# Side-chain recognition between a minibinder and Darcynin

Target, the bacterial protein Darcynin: MTATTELNHVYFMLLKTTASWLQIPTLQRFEFIDEIIKPILDRHPAVKMRFFDSEAFLGRFTDVMRWETADIKEYQALVEQLRETLFWGTYFEIVEIVPASENAYAIFNEVSSISELVK

Starting minibinder, 72 residues: SNLTPQEKQDAERAKLMKKMIDSFQEKAKAMGLDTEAQLQDVADNTTTFLFKMLRLSPESQRTITKLLKEMQ

Modelled complex:
């Protein structure tokens, strides 16, 4: 059994679409993602992103982007680039960013799963 | 072909989405996520991301999903 020595840093970015995003044609939305957002993601391969739809559960935000990395500086650099685009504040409202560490307790005890501590 | 305007639009969207899904899968491979299951997961998440961000109708989503399967 292999213990991890690196924390996986996780950032839940809570988003709400804006009228500005909804008013542009779908092709332009696709071009924005492909030409502006995708290159920023490509420059930071150490940062993983997953997207979740939250609109059915809450009215305060519509979507969640989960960012993961072992290197906080890579997340910070990626976010600085996003902040310079229309993504940040014009097309999407950044409602909140919730930072977390994945499996911090297991890493502290040098196990791969908390269930190992109770055997 | 006698495709309706909506069907032509969805076919064009499917081509653009295929290009982007391929690009995300290549990024995943560079990160070491190269099993068939991992790459399928990347394709599924990318598809969900695009459907929701682009606000495509359920009908367009079904049409595009079918076209994406035919492109594989």
């Amino acid at each position: 059994m292999t213990a991890t020595t690196e924390l996986n840093h996780v950032y839940f970015m809570l988003l709400k679409t804006t009228a500005s995003w909804l008013q542009i044609p779908t092709l332009q939305r696709f071009e924005f993602i492909d030409e502006i957002i995708k290159p920023i993601l490509d420059r930071h391969p150490a940062v993983k992103m997953r997207f979740f739809d939250s609109e059915a559960f809450l009215g305060r935000f519509t979507d969640v982007m989960r960012w993961e990395t072992a290197d906080i500086k890579e997340y910070q650099a990626l976010v600085e680039q996003l902040r310079e685009t229309l993504f940040w504040g014009t097309y999407f409202e950044i409602v909140e960013i919730v930072p977390a560490s994945e499996n911090a307790y297991a890493i502290f005890n040098e196990v791969s799963s908390i269930s190992e501590l109770v055997k | 072909s006698n495709l309706t305007p909506q069907e032509k639009q969805d076919a064009e969207r499917a081509k653009l989405m295929k290009k982007m899904i391929d690009s995300f899968q290549e990024k995943a491979k560079a990160m070491g996520l190269d099993t068939e299951a991992q790459l399928q997961d990347v394709a599924d998440n990318t598809t969900t991301f695009l459907f929701k961000m682009l606000r495509l109708s359920p009908e367009s989503q079904r049409t595009i999903t079918k076209l994406l399967k035919e492109m594989q």

All structures and binding effects described here were computed rather than measured, and would need to be confirmed by experiment.

## 1. N45M

Binder N45 lay in helix 2. Its contacts were unknown, because the starting design, which served as the first parent, could not be placed reliably on the target. In silico, the affinity of the N45M mutant was on par with the parent's. The methionine found no consistent partner on the target, so its added nonpolar surface probably went unused. N45 was retained.

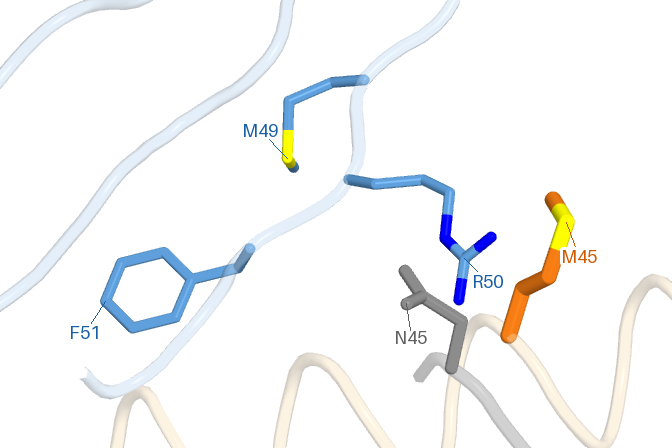
Binder mutation N45M, with the old side chain in gray, the new one in orange, and target M49, R50 and F51 in blue. Each close-up shows one of several predicted models, with close polar atoms joined by dashes; the text counts only contacts that most of the models share.

## 2. L54A

Binder L54, at the end of helix 2, likewise had no assignable contacts. Swapped into the parent, L54A left predicted binding about the same. The alanine lay against target F30, and its backbone formed a hydrogen bond with target R29. A main-chain bond needs no particular side chain, which may explain why shortening was tolerated. The parent kept its leucine.

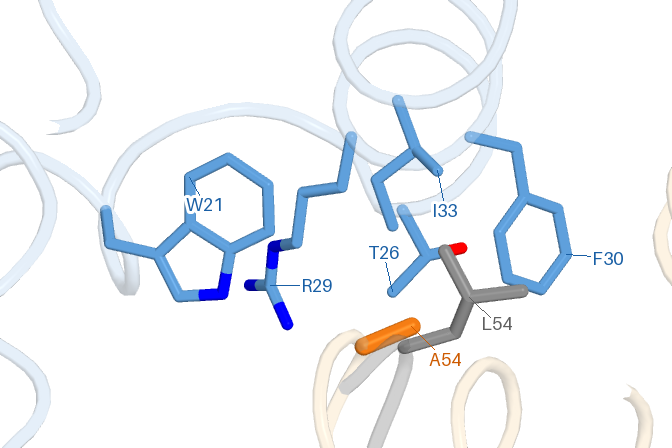
Binder mutation L54A beside target W21, T26, R29, F30 and I33.

## 3. F24A

This mutation removed an aromatic ring from binder helix 1, where the partners of F24 were undefined. The F24A mutant was classed as affinity-preserving in the predictions and was not carried forward. Its placement was as uncertain as the parent's, so the comparison said little about what the ring might contribute to a well-formed interface.

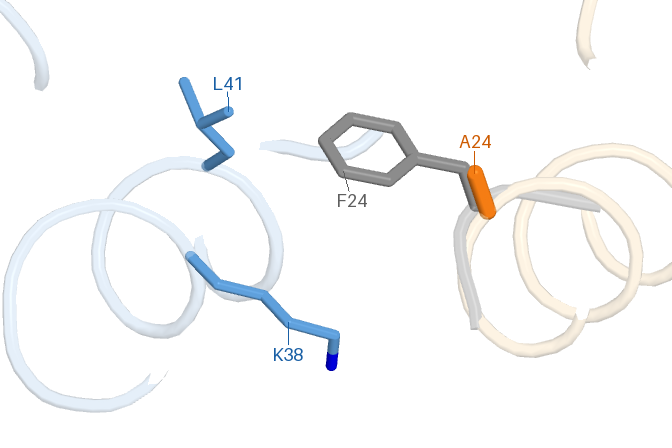
Binder mutation F24A with target K38 and L41.

## 4. M53R

Binder M53, in helix 2 and without established contacts in the parent, was exchanged for a positively charged arginine. The computed affinity of the M53R mutant declined relative to the parent, and methionine stayed. No dependable binding geometry emerged, so contacts could not explain the decline. One possibility was that the charge fell where binding would require it to shed water.

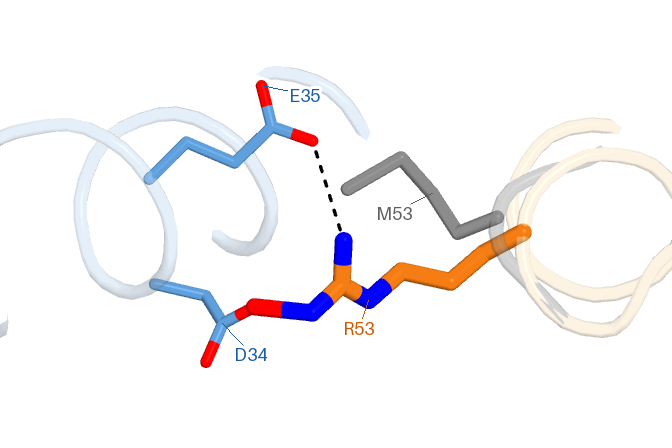
Binder mutation M53R with target D34 and E35, the old binder superimposed on the new pose.

## 5. T48N

Binder T48 sat in helix 2, and its relation to the target was unresolved. Introduced into the parent, T48N boosted predicted binding, and the mutant became the new parent. The complex now had a defined geometry, in which N48 formed a hydrogen bond with the backbone of target F51, a strand residue. The amide of asparagine reaches farther than the hydroxyl of threonine and pairs well with exposed main-chain groups, so it plausibly helped to fix the helix against the strand.

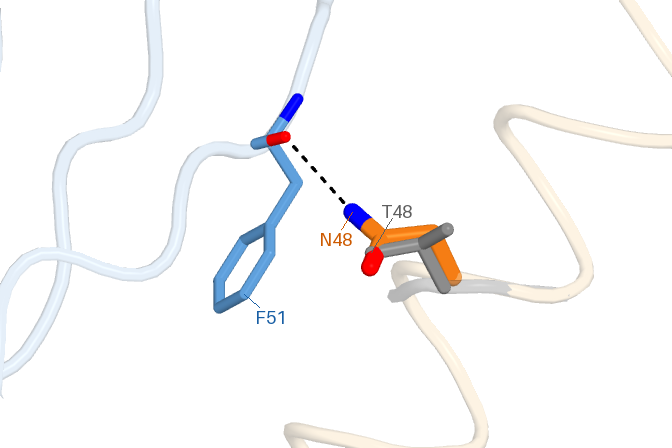
Binder mutation T48N next to target F51.

## 6. L16Y

In the T48N parent, L16 of binder helix 1 rested against target F30. The L16Y mutant was predicted to preserve affinity. The tyrosine kept the contact with target F30 and also reached target L27, but the wider footprint brought no evident benefit. Leucine apparently supplied enough nonpolar surface here, and it was kept.

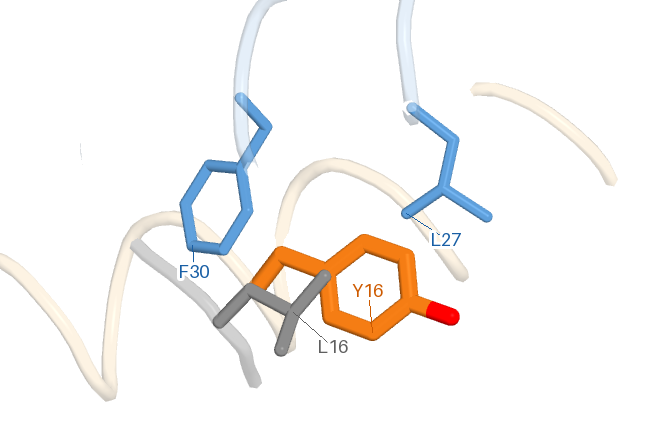
Binder mutation L16Y with target L27 and F30.

## 7. D41E

D41, in binder helix 2, formed a salt bridge with target R50. The modelled affinity of the D41E mutant roughly matched that of the parent, which stayed unchanged. Glutamate carried the same charge on a longer side chain, yet only grazed target R50. The salt bridge therefore seemed to contribute little, as is common for ion pairs that compete with water.

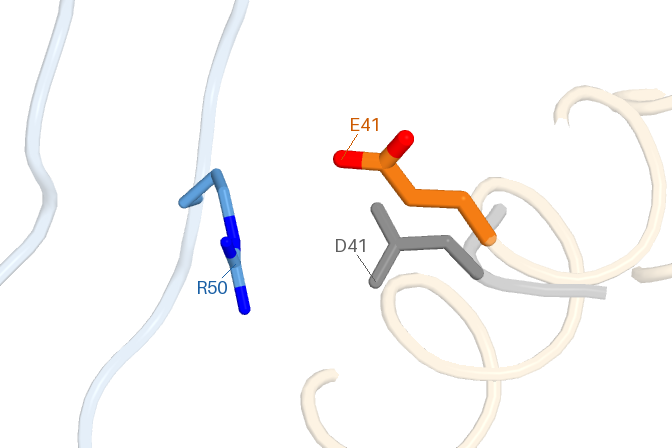
Binder mutation D41E near target R50.

## 8. K27F

K27, in binder helix 1, leaned against target D42. Placing K27F in the parent did not appreciably alter predicted binding, and the mutation was set aside. The ring touched target D42 and P45, while elsewhere the salt bridge between binder R55 and target E55 disappeared. The gain and the loss may have cancelled, or both may have been minor.

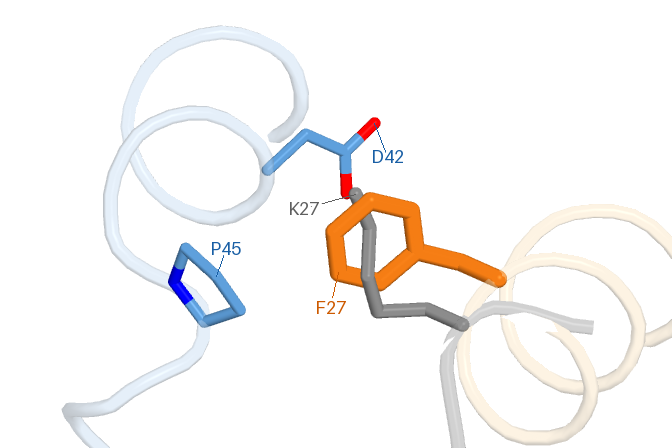
Binder mutation K27F with target D42 and P45.

## 9. R55Q

Binder R55, in the loop after helix 2, lay against target L22 and formed a salt bridge with target E55. The R55Q mutant was predicted to be affinity-lowering, so arginine remained. Glutamine made only glancing contact with target L22 and R29, and binder K27 lost its contact with target D42. Since K27F had shed the same salt bridge without a net penalty, the likely cause was the combined loss of arginine's charge, reach and packing.

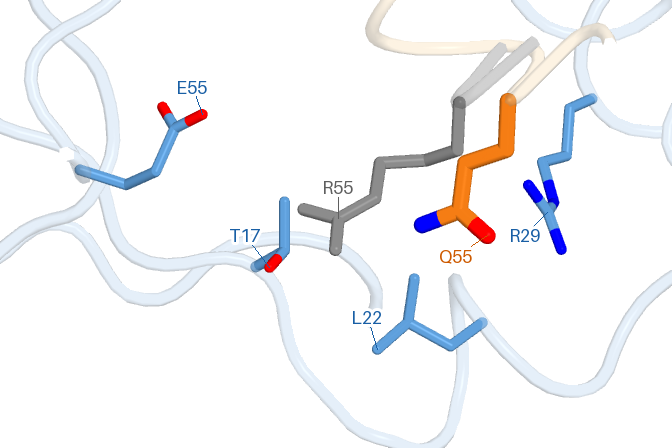
Binder mutation R55Q among target T17, L22, R29 and E55.

## 10. L50Y

L50, in binder helix 2, made a nonpolar contact with I33 on a target helix. In silico, the affinity of the L50Y mutant fell below the parent's, and the mutation was dropped. The binder could no longer be positioned with confidence. A bulky ring ending in a hydroxyl group probably fitted poorly into a space suited to leucine.

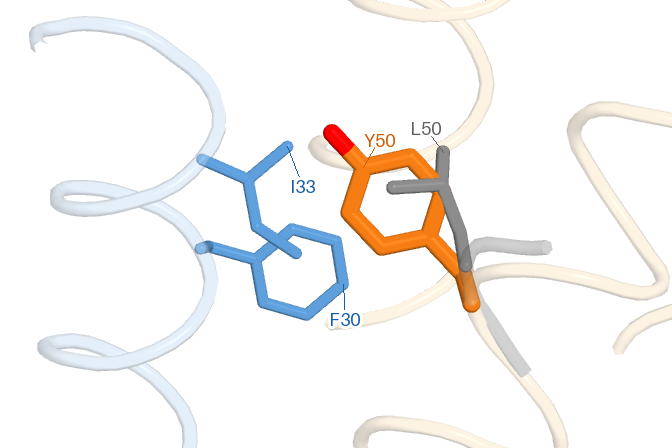
Binder mutation L50Y with target F30 and I33.

## 11. K27I

Binder K27, still resting against target D42 from helix 1, was replaced by isoleucine. In the parent background, K27I strengthened predicted binding, and K27I/T48N became the parent. The isoleucine touched the same target residue, D42, so the contacts alone did not explain the gain. A compact, β-branched side chain may have settled there with less loss of freedom than lysine and a better fit than phenylalanine.

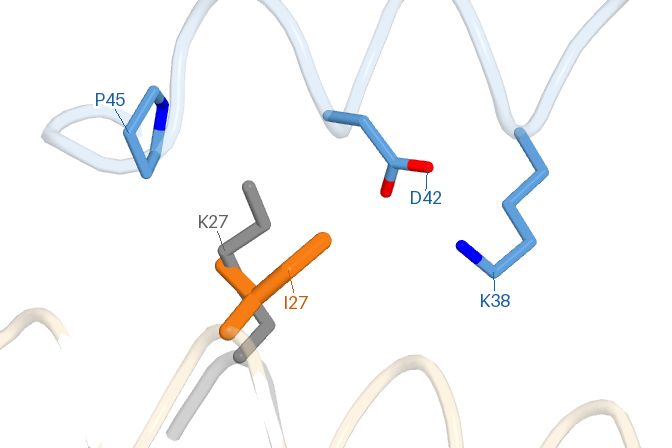
Binder mutation K27I beside target K38, D42 and P45.

## 12. L56A

L56, in the binder loop following helix 2, made only marginal contact with target T26. The L56A mutant was computed to be strongly affinity-lowering and was not retained. It had no well-defined placement on the target. So light a contact could hardly account for so large an effect, and the leucine may instead have supported the binder's own fold or the loop presenting R55.

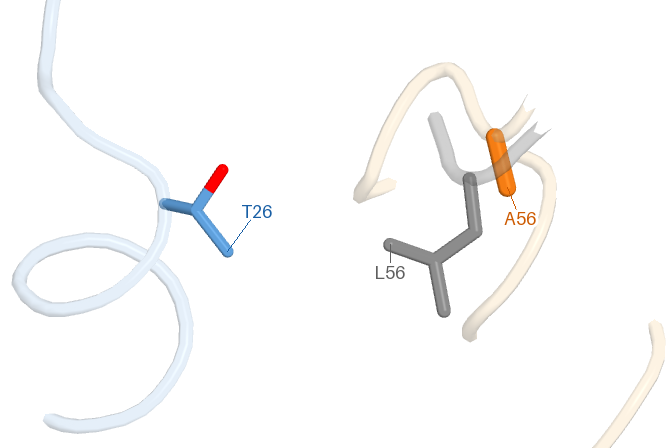
Binder mutation L56A with target T26.

## 13. R55L

In the K27I/T48N parent, binder loop residue R55 formed a hydrogen bond with target T17, lay against target L22 and paired with target E55. The predicted affinity of the R55L mutant dropped far below the parent's, and arginine again stayed. The binding geometry became unreliable. Leucine could offer nonpolar surface but neither charge nor side-chain hydrogen bonds. Taken with R55Q, this suggested that the site needed a long, cationic side chain.

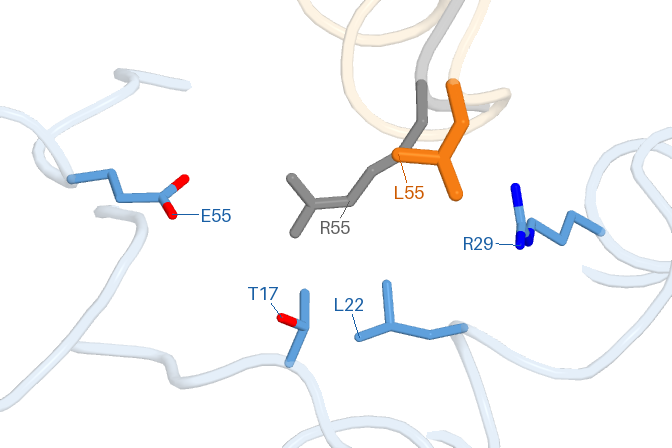
Binder mutation R55L with target T17, L22, R29 and E55.

## 14. I27L

I27 of binder helix 1, in contact with target D42, was changed to its isomer leucine. Substituted into the parent, I27L impaired predicted binding and was not adopted. The leucine met target K38, L41 and P45 instead of D42. Farther away, binder N45 lost a hydrogen bond to the backbone of target M49, and binder M53 lost contact with target W21. Moving the branch point by one carbon may have shifted the whole binder, implying that shape mattered here more than hydrophobicity alone.

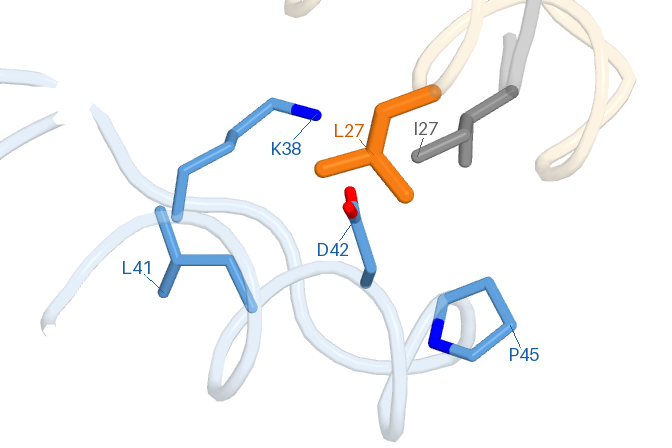
Binder mutation I27L among target K38, L41, D42 and P45.

## 15. L56H

Binder loop residue L56, which just brushed target T26, was exchanged for histidine. The predictions marked the L56H mutant as severely affinity-lowering, and the parent stood. As with alanine, no trustworthy arrangement of the complex was obtained. Neither a small side chain nor a polar ring could replace leucine, which was consistent with a structural need for aliphatic bulk, although the target contacts did not establish this.

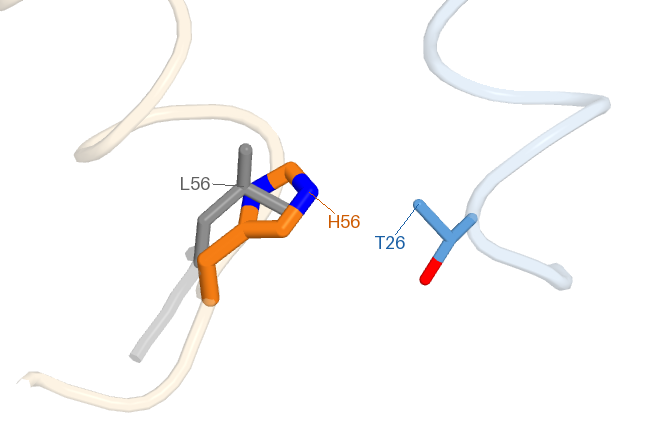
Binder mutation L56H with target T26.

## 16. N2K

N2 lay in the binder's N-terminal loop and had no persistent contact with the target. The computed affinity of the N2K mutant was level with the parent's. Lysine found no lasting partner either, and the position was presumably too remote for the added charge to matter. The mutation was not carried forward.

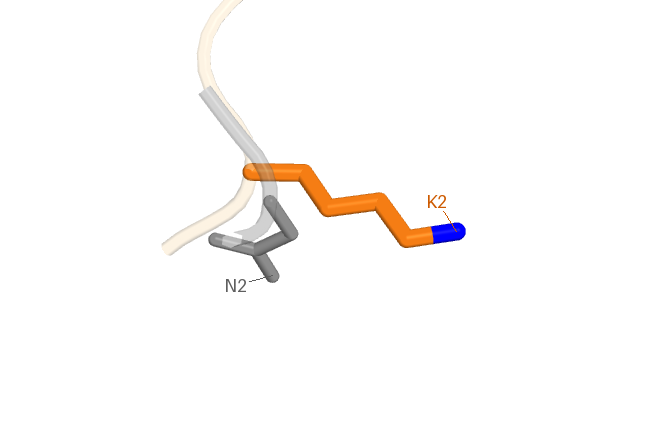
Binder mutation N2K, with no target residue near enough to be drawn.

## 17. K52G

K52, in binder helix 2, lay against target F51 and D53 and formed a salt bridge with the latter. Brought into the parent, K52G enhanced predicted binding, making K27I/T48N/K52G the new parent. Glycine scarcely reached target F51, but contacts changed elsewhere. Binder R13 gained a hydrogen bond to target T26, binder R55 gained one to target T62, and binder M53 traded its packing against target W21 for target F87. Removing the lysine may have let the binder seat itself better, outweighing both the lost ion pair and glycine's usual cost in a helix.

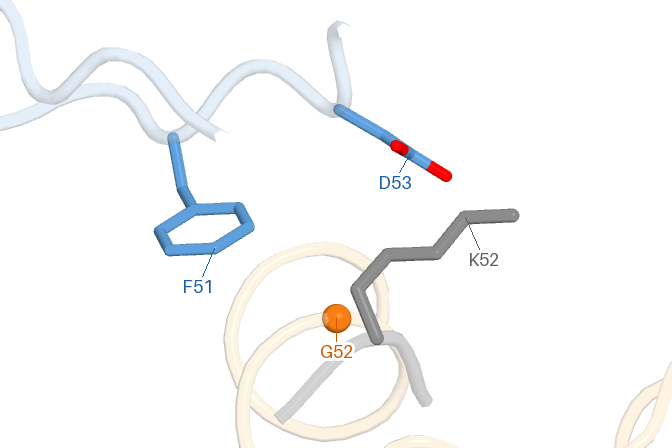
Binder mutation K52G beside target F51 and D53.

## 18. R13L

R13, in binder helix 1, formed a hydrogen bond with target T26. The R13L mutant was predicted to be affinity-enhancing and replaced the parent. The leucine nestled against target L27 and F30, and binder Q9 also came into contact with target L27. Covering this nonpolar helical surface was probably worth more than a hydrogen bond made by a flexible, charged side chain.

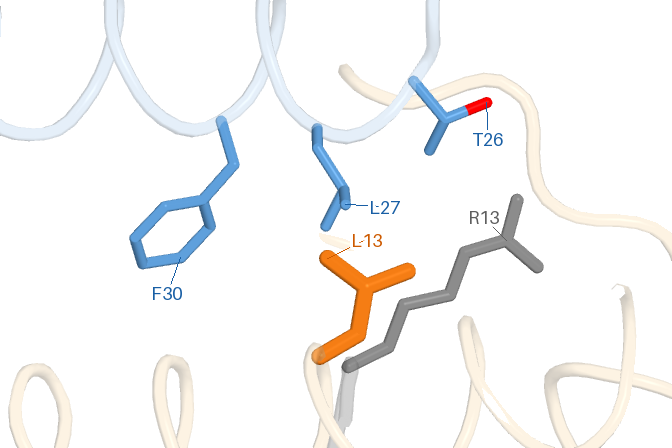
Binder mutation R13L with target T26, L27 and F30.

## The best design and the target's preferences

The highest-ranked design was R13L/K27I/T48N/K52G. It was predicted to bind far better than the starting design, and its interface was modelled with confidence.

Final sequence: SNLTPQEKQDAELAKLMKKMIDSFQEIAKAMGLDTEAQLQDVADNTTNFLFGMLRLSPESQRTITKLLKEMQ

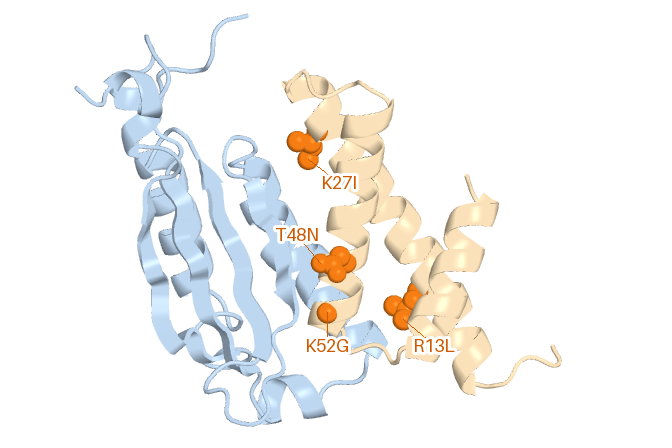
The whole final complex, with the target in pale blue, the binder in pale orange and the side chains that differ from the start as orange spheres.

The predictions favored nonpolar cover for the helical surface around target L27, F30 and I33. Binder L13, L16 and M20 supplied it from helix 1, and L50 and L54 from helix 2. Binder F49 and M53 extended it to target F51 and M65, with M53 also reaching target F87 and F92, an environment that in hindsight seemed ill suited to arginine. Farther along helix 1, binder F24 met target K38 and L41, and binder M31 met target P45 and A46. Between them, position 27 fared best with isoleucine. The roles of binder M20, M31 and F49 rested on modelled contacts alone, since none was mutated.

Among polar contacts, the predictions favored asparagine at binder position 48 to engage the backbone of target F51. Binder N45 made a similar bond to the backbone of target M49, although its value was not tested in a well-defined complex. Binder position 55 called for arginine, which in the final model formed hydrogen bonds with target T17 and T62 and salt bridges with target E55 and D63. Other ion pairs appeared dispensable: that of binder D41 could be loosened without predicted cost, and glycine was preferred to the salt-bridging lysine at position 52.

The changes to avoid in the binder, according to these predictions, were tyrosine at position 50, arginine at 53, leucine in place of I27, neutral replacements for R55, and small or polar replacements for L56, a residue that mattered greatly despite its slight contact with the target.